# Fitting a Helical Minibinder to a MarR-Type Protein

A lone phenylalanine lay among the leucines of the binding site on the target, an HTH marR-type domain-containing protein from *Secundilactobacillus collinoides*.

Target sequence: MDISRLIRNLNIVVRTLKRQINGPMNKLGLNDSNYYMVLRVYDQPGITQEELSMDMKRERSLVTKSVNKLIKSNWIKVKNDDTDKRVLHLYPTELAREHHTELMGILRDNNETGLEMLTSTEKTMFLQLLQKITDAMDDRP

Starting binder, 65 residues: SSLAGLSFFLAALTLIAAELTVHYLEQKIKETGNPNDAEANRMIKEGKRDAAEAEREMRELKRRQ

Structure prediction before any mutation:
């Protein structure tokens, strides 16, 4: 098996799928790295920044940077907790509410157009193989 | 939901691609004996960072499913 060809093809697929998400998301001032936070805050208004960091299992500093960018672009608003000033509560803005259906539509379209060349059986098998591989990687020390 | 499924799919592909790229480049450096290939070393560092991020995202998405 030519491993270099497999690696090249896999990276092409990854770049293509990311580009399909990033194209429409960039028009809204979002990208494949931060749109999830907008949707998560929409689903749970008042989620704390700490809860969001734990939910994403990311370093607090990286989440803080992303949240600050989303505040500056008016996708999320923040309020300090009434009793502990270090606690930040996150809320969707009117922008997030106005575009929620569009954001979900982008994800739905990408999911359907990104794999449309595969039959339903092939798609199911592909996802199962990905799950099997990632489960094996997760078990390694 | 479709959001979680798409995010997991893309993260899984990213992890696999990054891990294979890092492994391939590390083996090529060992075989050619050129540890100072700046481009290959940069790609290895970037691949390791991408893999770590993808792995963290996948663990979170898997736990929620």
């Amino acid at each position: 098996m030519d491993i270099s060809r497999l690696i090249r093809n896999l990276n092409i697929v990854v770049r293509t799928l990311k580009r399909q998400i990033n194209g429409p998301m960039n028009k809204l001032g979002l990208n494949d790295s931060n749109y999830y936070m907008v949707l998560r805050v929409y689903d749970q208004p008042g989620i704390t920044q700490e809860e969001l960091s734990m939910d994403m299992k990311r370093e607090r500093s990286l989440v803080t940077k992303s949240v600050n960018k989303l505040i500056k672009s008016n996708w999320i608003k923040v309020k300090n907790d009434d009793t502990d000033k270090r606690v930040l509560h996150l809320y969707p803005t009117e922008l997030a509410r106005e575009h929620h259906t569009e954001l979900m539509g982008i994800l739905r379209d990408n999911n359907e157009t990104g794999l449309e060349m595969l039959t339903s059986t092939e798609k199911t098998m592909f996802l199962q193989l990905l799950q099997k591989i990632t489960d094996a990687m997760d078990d390694r020390p | 939901s479709s959001l979680a499924g798409l995010s997991f799919f893309l993260a899984a592909l990213t992890l696999i691609a990054a891990e294979l790229t890092v492994h391939y480049l590390e083996q090529k450096i060992k075989e050619t004996g050129n540890p100072n290939d700046a481009e290959a070393n940069r790609m290895i560092k970037e691949g390791k960072r991408d893999a770590a991020e993808a792995e963290r995202e996948m663990r979170e998405l898997k736990r929620r499913q």

The binder's first helix rested on a largely hydrophobic surface that included the target's F126, while its second helix faced charged target residues such as D55, K57 and D138. Binding was never measured; every structure and outcome here is a computed prediction. Each variant was made from, and compared with, the best design so far, called the baseline.

## Variant 1: A12Y+L13Y

A12Y+L13Y ranked lower than the starting design. In helix 1, A12 had only grazed target T134, and L13 had rested against target L130. The variant could not be placed reliably. Two bulky rings may have crowded this face, although neither was tested alone.

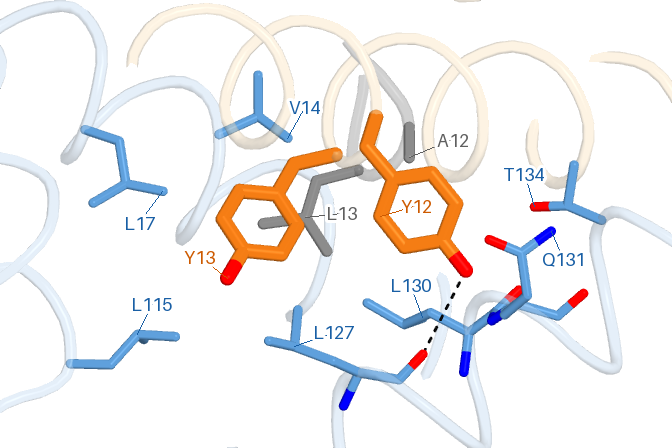
A12Y and L13Y near target L130 and T134, with old side chains in gray, new ones in orange and target residues in blue. Only one of the repeated predictions is pictured each time, with dashes for its possible hydrogen bonds; only those that persist from model to model count as bonds in the text.

## Variant 2: F9K+K62R

F9K+K62R also ranked lower. Binder F9 had nestled among target L17, L115, F126, L127 and L130, while K62 on helix 2 had formed salt bridges with target D135 and D138. No dependable arrangement emerged. Since arginine preserved the charge at 62, the likelier cost was putting a charged lysine in a hydrophobic pocket.

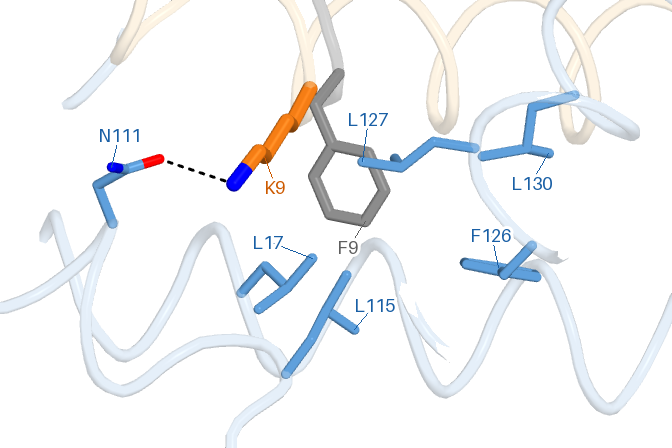
F9K among target L17, L115, F126, L127 and L130.

## Variant 3: L13V+E53Y

L13V+E53Y ranked far higher and became the baseline. Where binder L13 had met target L130, the shorter valine also touched target L10, V13 and V14. On helix 2, E53 had lacked a lasting partner, whereas Y53 lay against target M56. The binder shifted, and its L6 and S7 formed backbone hydrogen bonds with target L107. This reseating may explain the gain, but neither mutation could be credited separately.

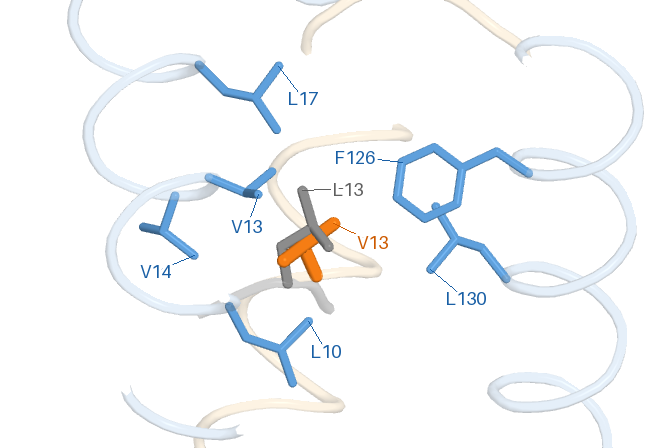
L13V beside target L10, V13, V14 and L130.

## Variant 4: L10T+R49E

With L10T+R49E, the design ranked far lower. Binder L10 had covered target V14, L17, K18 and I21, and R49 on helix 2 had paired with target E59. The new complex was too uncertain to interpret. Threonine offered less hydrophobic surface and glutamate reversed a complementary charge, so either could have contributed.

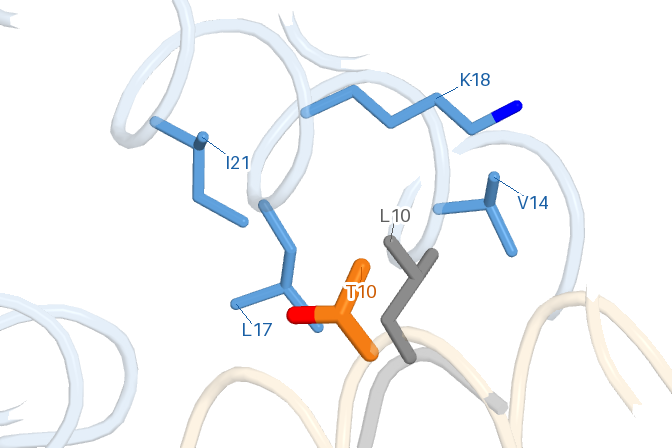
L10T facing target V14, L17, K18 and I21.

## Variant 5: F9L+R56M

F9L+R56M ranked higher, and both mutations were carried forward. Binder L9 kept hydrophobic contact with target L17, L115 and F126, without reaching L127 or L130. On helix 2, R56 had hydrogen-bonded to target Y36 and paired with D55, but sat near the target's positive R40. Methionine exchanged these polar interactions for packing against target Y36, M37, L52, D55, M56 and V63. Either an easier fit at 9 or broader packing at 56 could have helped.

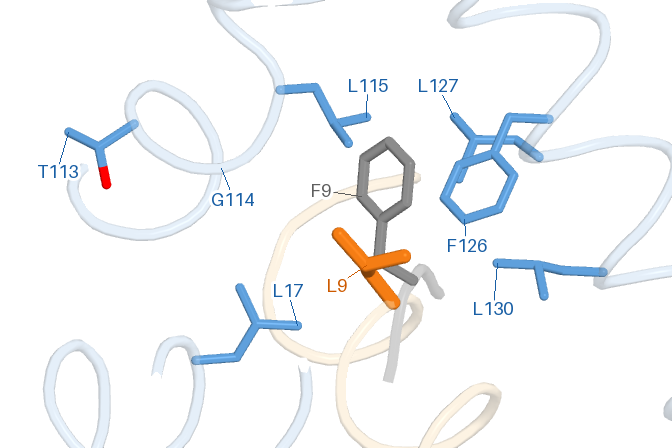
F9L beside target L17, L115 and F126.

## Variant 6: E55K+M56R

E55K+M56R ranked about level with the baseline, which was kept. Binder E55 had paired with target R58 while lying near the negative D138. Lysine instead touched D138 and hydrogen-bonded to the backbone of target M137 and R140. Binder R56 recovered its polar links to target Y36 and D55 at the expense of methionine's wider packing. The exchanges appeared to balance.

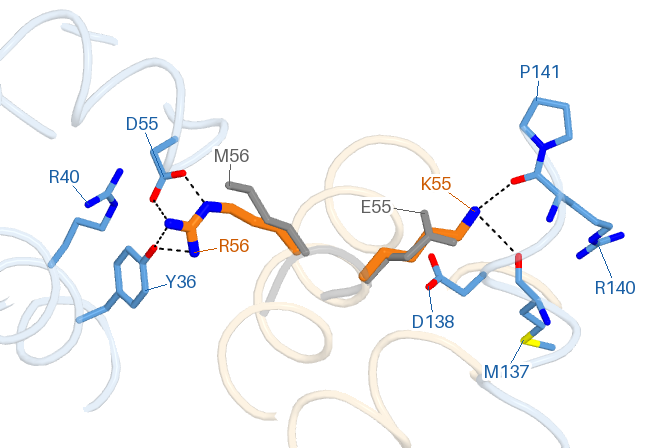
E55K and M56R near target Y36, D55, M137 and R140, with the old binder superimposed on the new pose.

## Variant 7: R49E+M56R

The ranking scarcely moved for R49E+M56R, and the baseline stood. Binder R49 had leaned on target L62, whereas E49 sat near the like-charged target E59. R56 again traded nonpolar packing for bonds to target Y36 and D55. Tolerance of R49E here pointed to L10T as the main liability in variant 4, although the backgrounds differed.

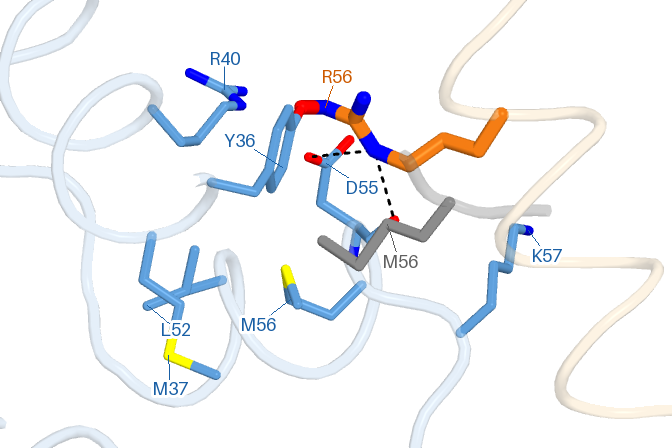
M56R near target Y36, R40 and D55.

## Variant 8: A52V+E55G

A52V+E55G made no clear difference and was not adopted. On helix 2, A52 had touched target M56, R58 and E59; valine kept the last two and reached target L62. Glycine at 55 had no persistent contact, removing both an attraction to target R58 and a possible repulsion from D138, effects that may have cancelled.

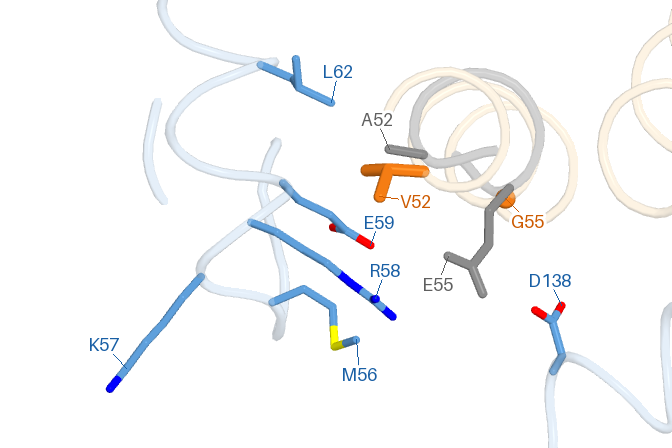
A52V and E55G near target R58, E59, L62 and D138.

## Variant 9: K62H+R63E

K62H+R63E ranked alongside the baseline without replacing it. Near the end of helix 2, K62 had formed a salt bridge with target D135, and R63 with target D55 while lying against the like-charged R40. Neither replacement held on to the target, suggesting that these bridges were dispensable here.

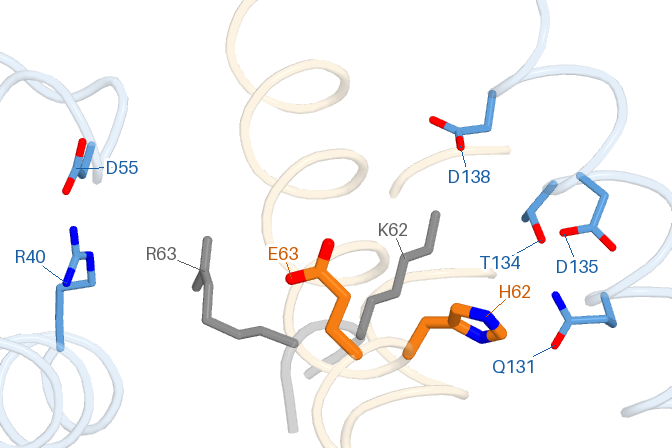
K62H and R63E near target R40, D55, D135 and D138.

## Variant 10: A17P+E55K

A17P+E55K ranked far lower. Binder A17 had touched target L10, and proline reached target I7 and N11 as well. K55 gave up the bridge to target R58 for the backbone hydrogen bonds seen in variant 6, where it was tolerated. Proline was therefore the likelier cause: despite its added contacts, it lacked the amide hydrogen needed for regular bonding within helix 1.

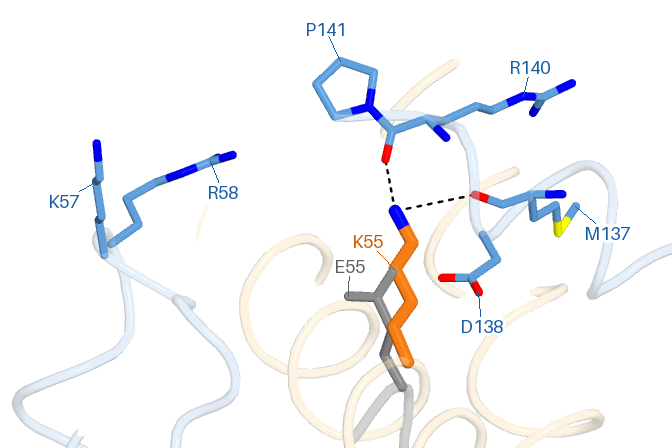
E55K near target R58, M137, D138 and R140.

## Variant 11: E55R+E60Q

E55R+E60Q left the ranking essentially unchanged and was set aside. At binder position 55, a hydrogen bond to the backbone of target M137 replaced the bridge to target R58. Binder E60 had paired with target R40 but also lay near the acidic D43 and D55; glutamine retained only the packing against target Y36. In such mixed surroundings, the charge probably offered little net benefit.

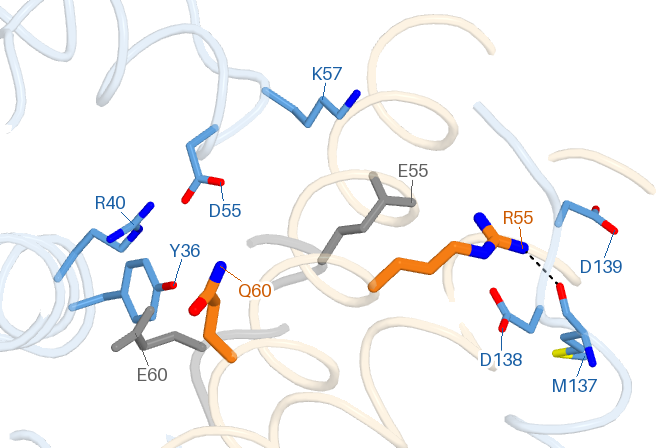
E55R and E60Q near target Y36, R40, D55 and M137.

## Variant 12: A52D+Y53E+M56R

A52D+Y53E+M56R ranked about the same, so the baseline remained. Binder position 52 moved from target M56, R58 and E59 to K57. Binder Y53 had contacted target S33, M56 and L62, with hydrogen bonds to Y36 and S66; glutamate instead paired with target R58. R56 touched target Y36, D55 and M56, a smaller patch than methionine had covered. The tyrosine thus seemed replaceable, perhaps because the new salt bridge compensated.

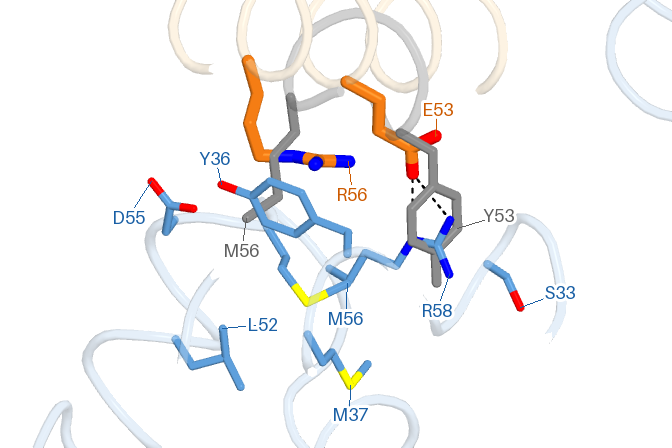
Y53E and M56R near target S33, Y36, D55, M56 and R58.

## Variant 13: R49S+R59L

R49S+R59L ranked far below the baseline. Binder R49 had touched target L62, while R59 had linked two parts of the target, hydrogen-bonding to the backbone of D55 and pairing with D138. The prediction gave no trustworthy placement for the variant. Because position 49 had already accepted glutamate, losing R59 was the more plausible cause.

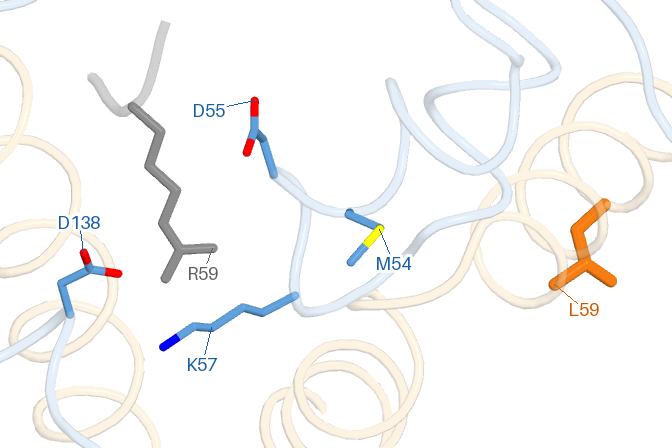
R59L near target D55, K57 and D138, with the variant superimposed on the earlier design's pose.

## Variant 14: M56R+E57I+Q65F

M56R+E57I+Q65F ranked higher and became the baseline. The terminal Q65 had made no lasting contact, but phenylalanine settled against target M104, L107 and R108. Binder E57 had hydrogen-bonded to target Y35 and touched Y36; isoleucine kept only the Y36 contact. R56 regained its bonds to target Y36 and D55. Since earlier variants containing M56R had ranked level, the gain probably involved the new hydrophobic residues at 57 and 65, though neither was isolated.

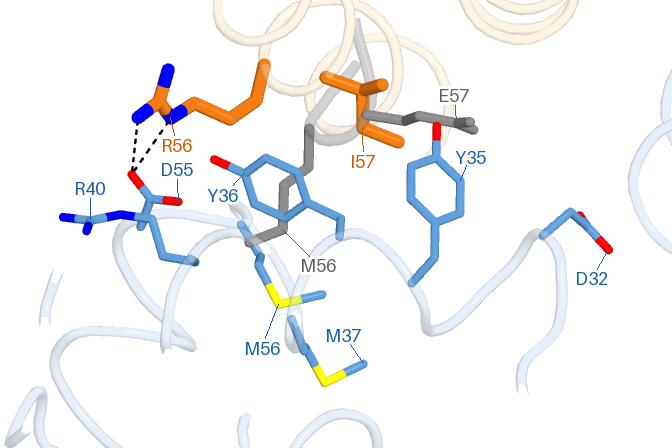
M56R and E57I near target Y35, Y36, R40 and D55.

## Variant 15: L3Y+E19D

L3Y+E19D roughly tied with the baseline and was not retained. In the opening loop, L3 had no stable partner, whereas tyrosine lay against target L107 and R108 and hydrogen-bonded to the L107 backbone. On helix 1, D19 kept glutamate's contact with target M137 and added a salt bridge to R140. Losses elsewhere, including binder L6 against target L17, may have offset these additions.

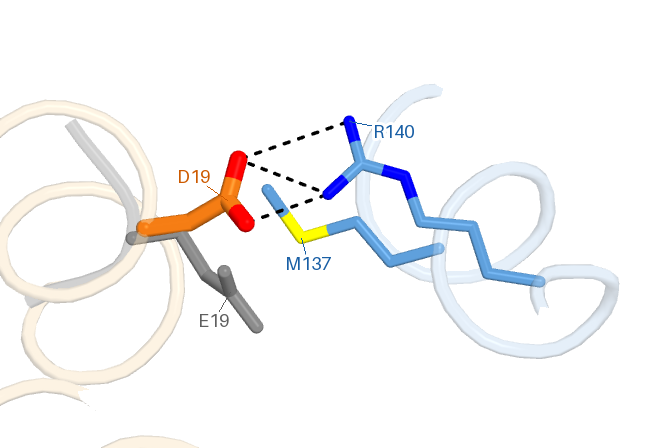
E19D beside target M137 and R140.

## Variant 16: S7F+L20T

The S7F+L20T variant ranked far lower. Early in helix 1, S7 had hydrogen-bonded to the backbone of target L107. Phenylalanine lost those bonds while spreading across target I21, M25, D32, Y35 and L107. Farther along, L20 had met target L6 and I7, whereas threonine met I3 and I7. The lost hydrogen bonds, the smaller hydrophobic surface at 20, or both could have been responsible.

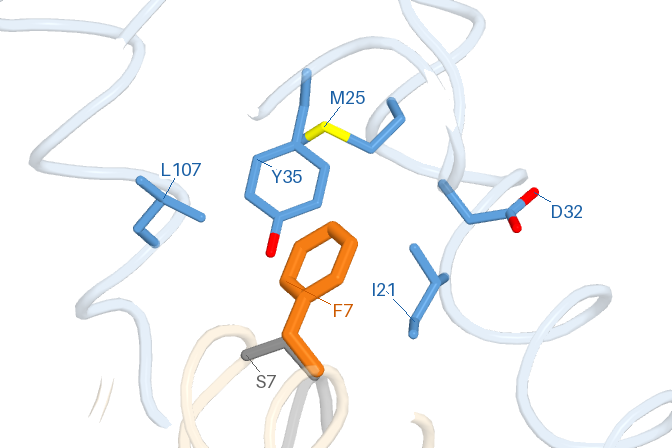
S7F among target I21, M25, D32, Y35 and L107.

## Variant 17: L6F+S7D+F65Y

L6F+S7D+F65Y likewise ranked far lower. Binder F6 kept leucine's contacts with target L17, Q20 and I21 but lost T113, and its backbone hydrogen bond moved from target D109 to L107. D7 retained the backbone bond to target L107 but lacked serine's hydroxyl donor. Y65 touched target R108 without phenylalanine's packing on M104 and L107. All three disturbed the same region, and their effects could not be separated.

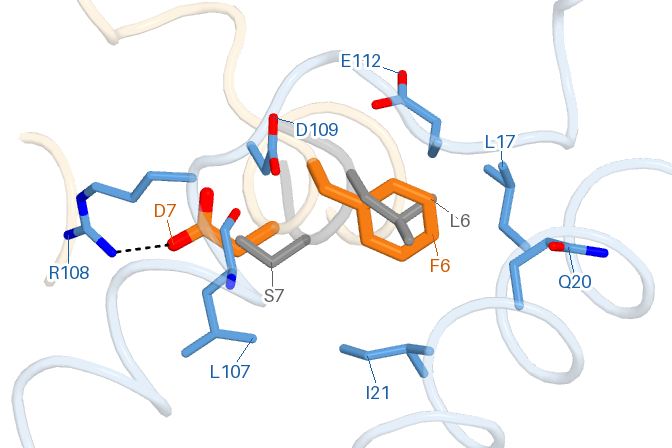
L6F and S7D near target L17, Q20, I21, L107 and D109.

## Variant 18: V13L+K62R

V13L+K62R ranked about even with the baseline, which stayed in place. Binder V13 had touched target L10, V13, V14, L17 and L130; leucine met target F126 and L130. R62 preserved lysine's bridges to target D135 and D138, supporting F9K as the liability in variant 2. Both mutations of variant 3 had now been reversed in separate combinations without clear cost, so the contacts left the source of that large gain unresolved.

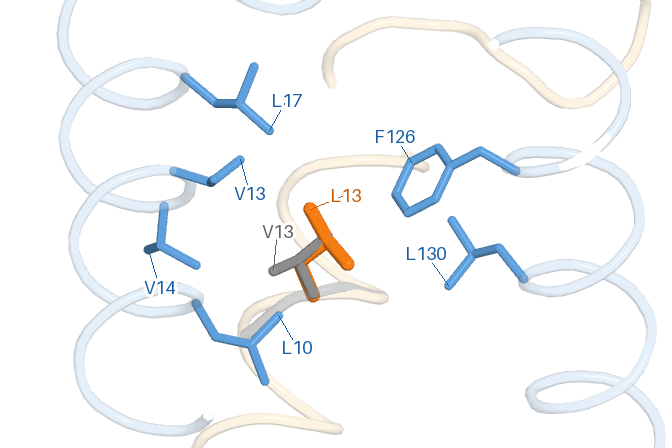
V13L among target L10, V13, V14, F126 and L130.

## The resulting design

Variant 14 was the best design overall and ranked far higher than the start, with a well-defined predicted interface. It carried F9L+L13V+E53Y+E57I+Q65F, position 56 having returned to arginine.

Final sequence: SSLAGLSFLLAAVTLIAAELTVHYLEQKIKETGNPNDAEANRMIKEGKRDAAYAERIMRELKRRF

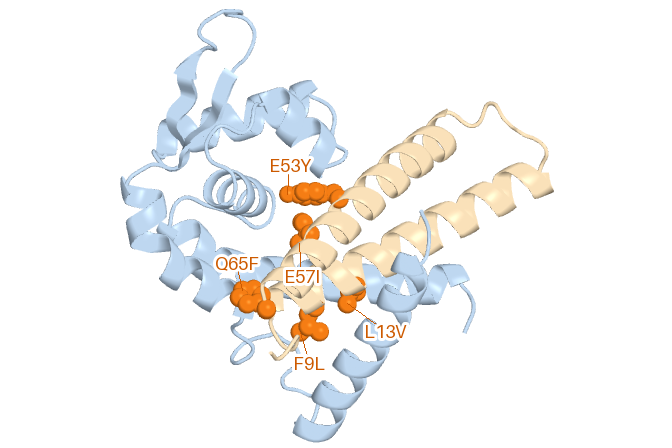
The final complex, with the target in pale blue, the binder in pale orange and side chains that differ from the start as orange spheres.

## What this target wants from a binder

Because mutations always came in groups, preferences at single positions remained inferences. On helix 1, the predictions favored moderately sized aliphatic side chains: leucine at 9 beside target F126, leucine at 10 over target L17, and valine or leucine at 13 against target L130. They also favored keeping binder L6 and L20, with serine at 7 bonded to the backbone of target L107.

On helix 2, they favored arginine at 59, facing target D138. The highest-ranked design also placed hydrophobic I57 against target Y36 and the terminal F65 against target M104 and L107. Binder position 56 accepted arginine or methionine, and positions 49, 52, 53, 55, 60, 62 and 63 tolerated changes of charge.

The predictions argued against paired bulky rings at binder positions 12 and 13, charged or polar residues at 9, 10 and 20, proline within helix 1, and replacing S7 or R59. Added contacts did not by themselves raise a design's rank.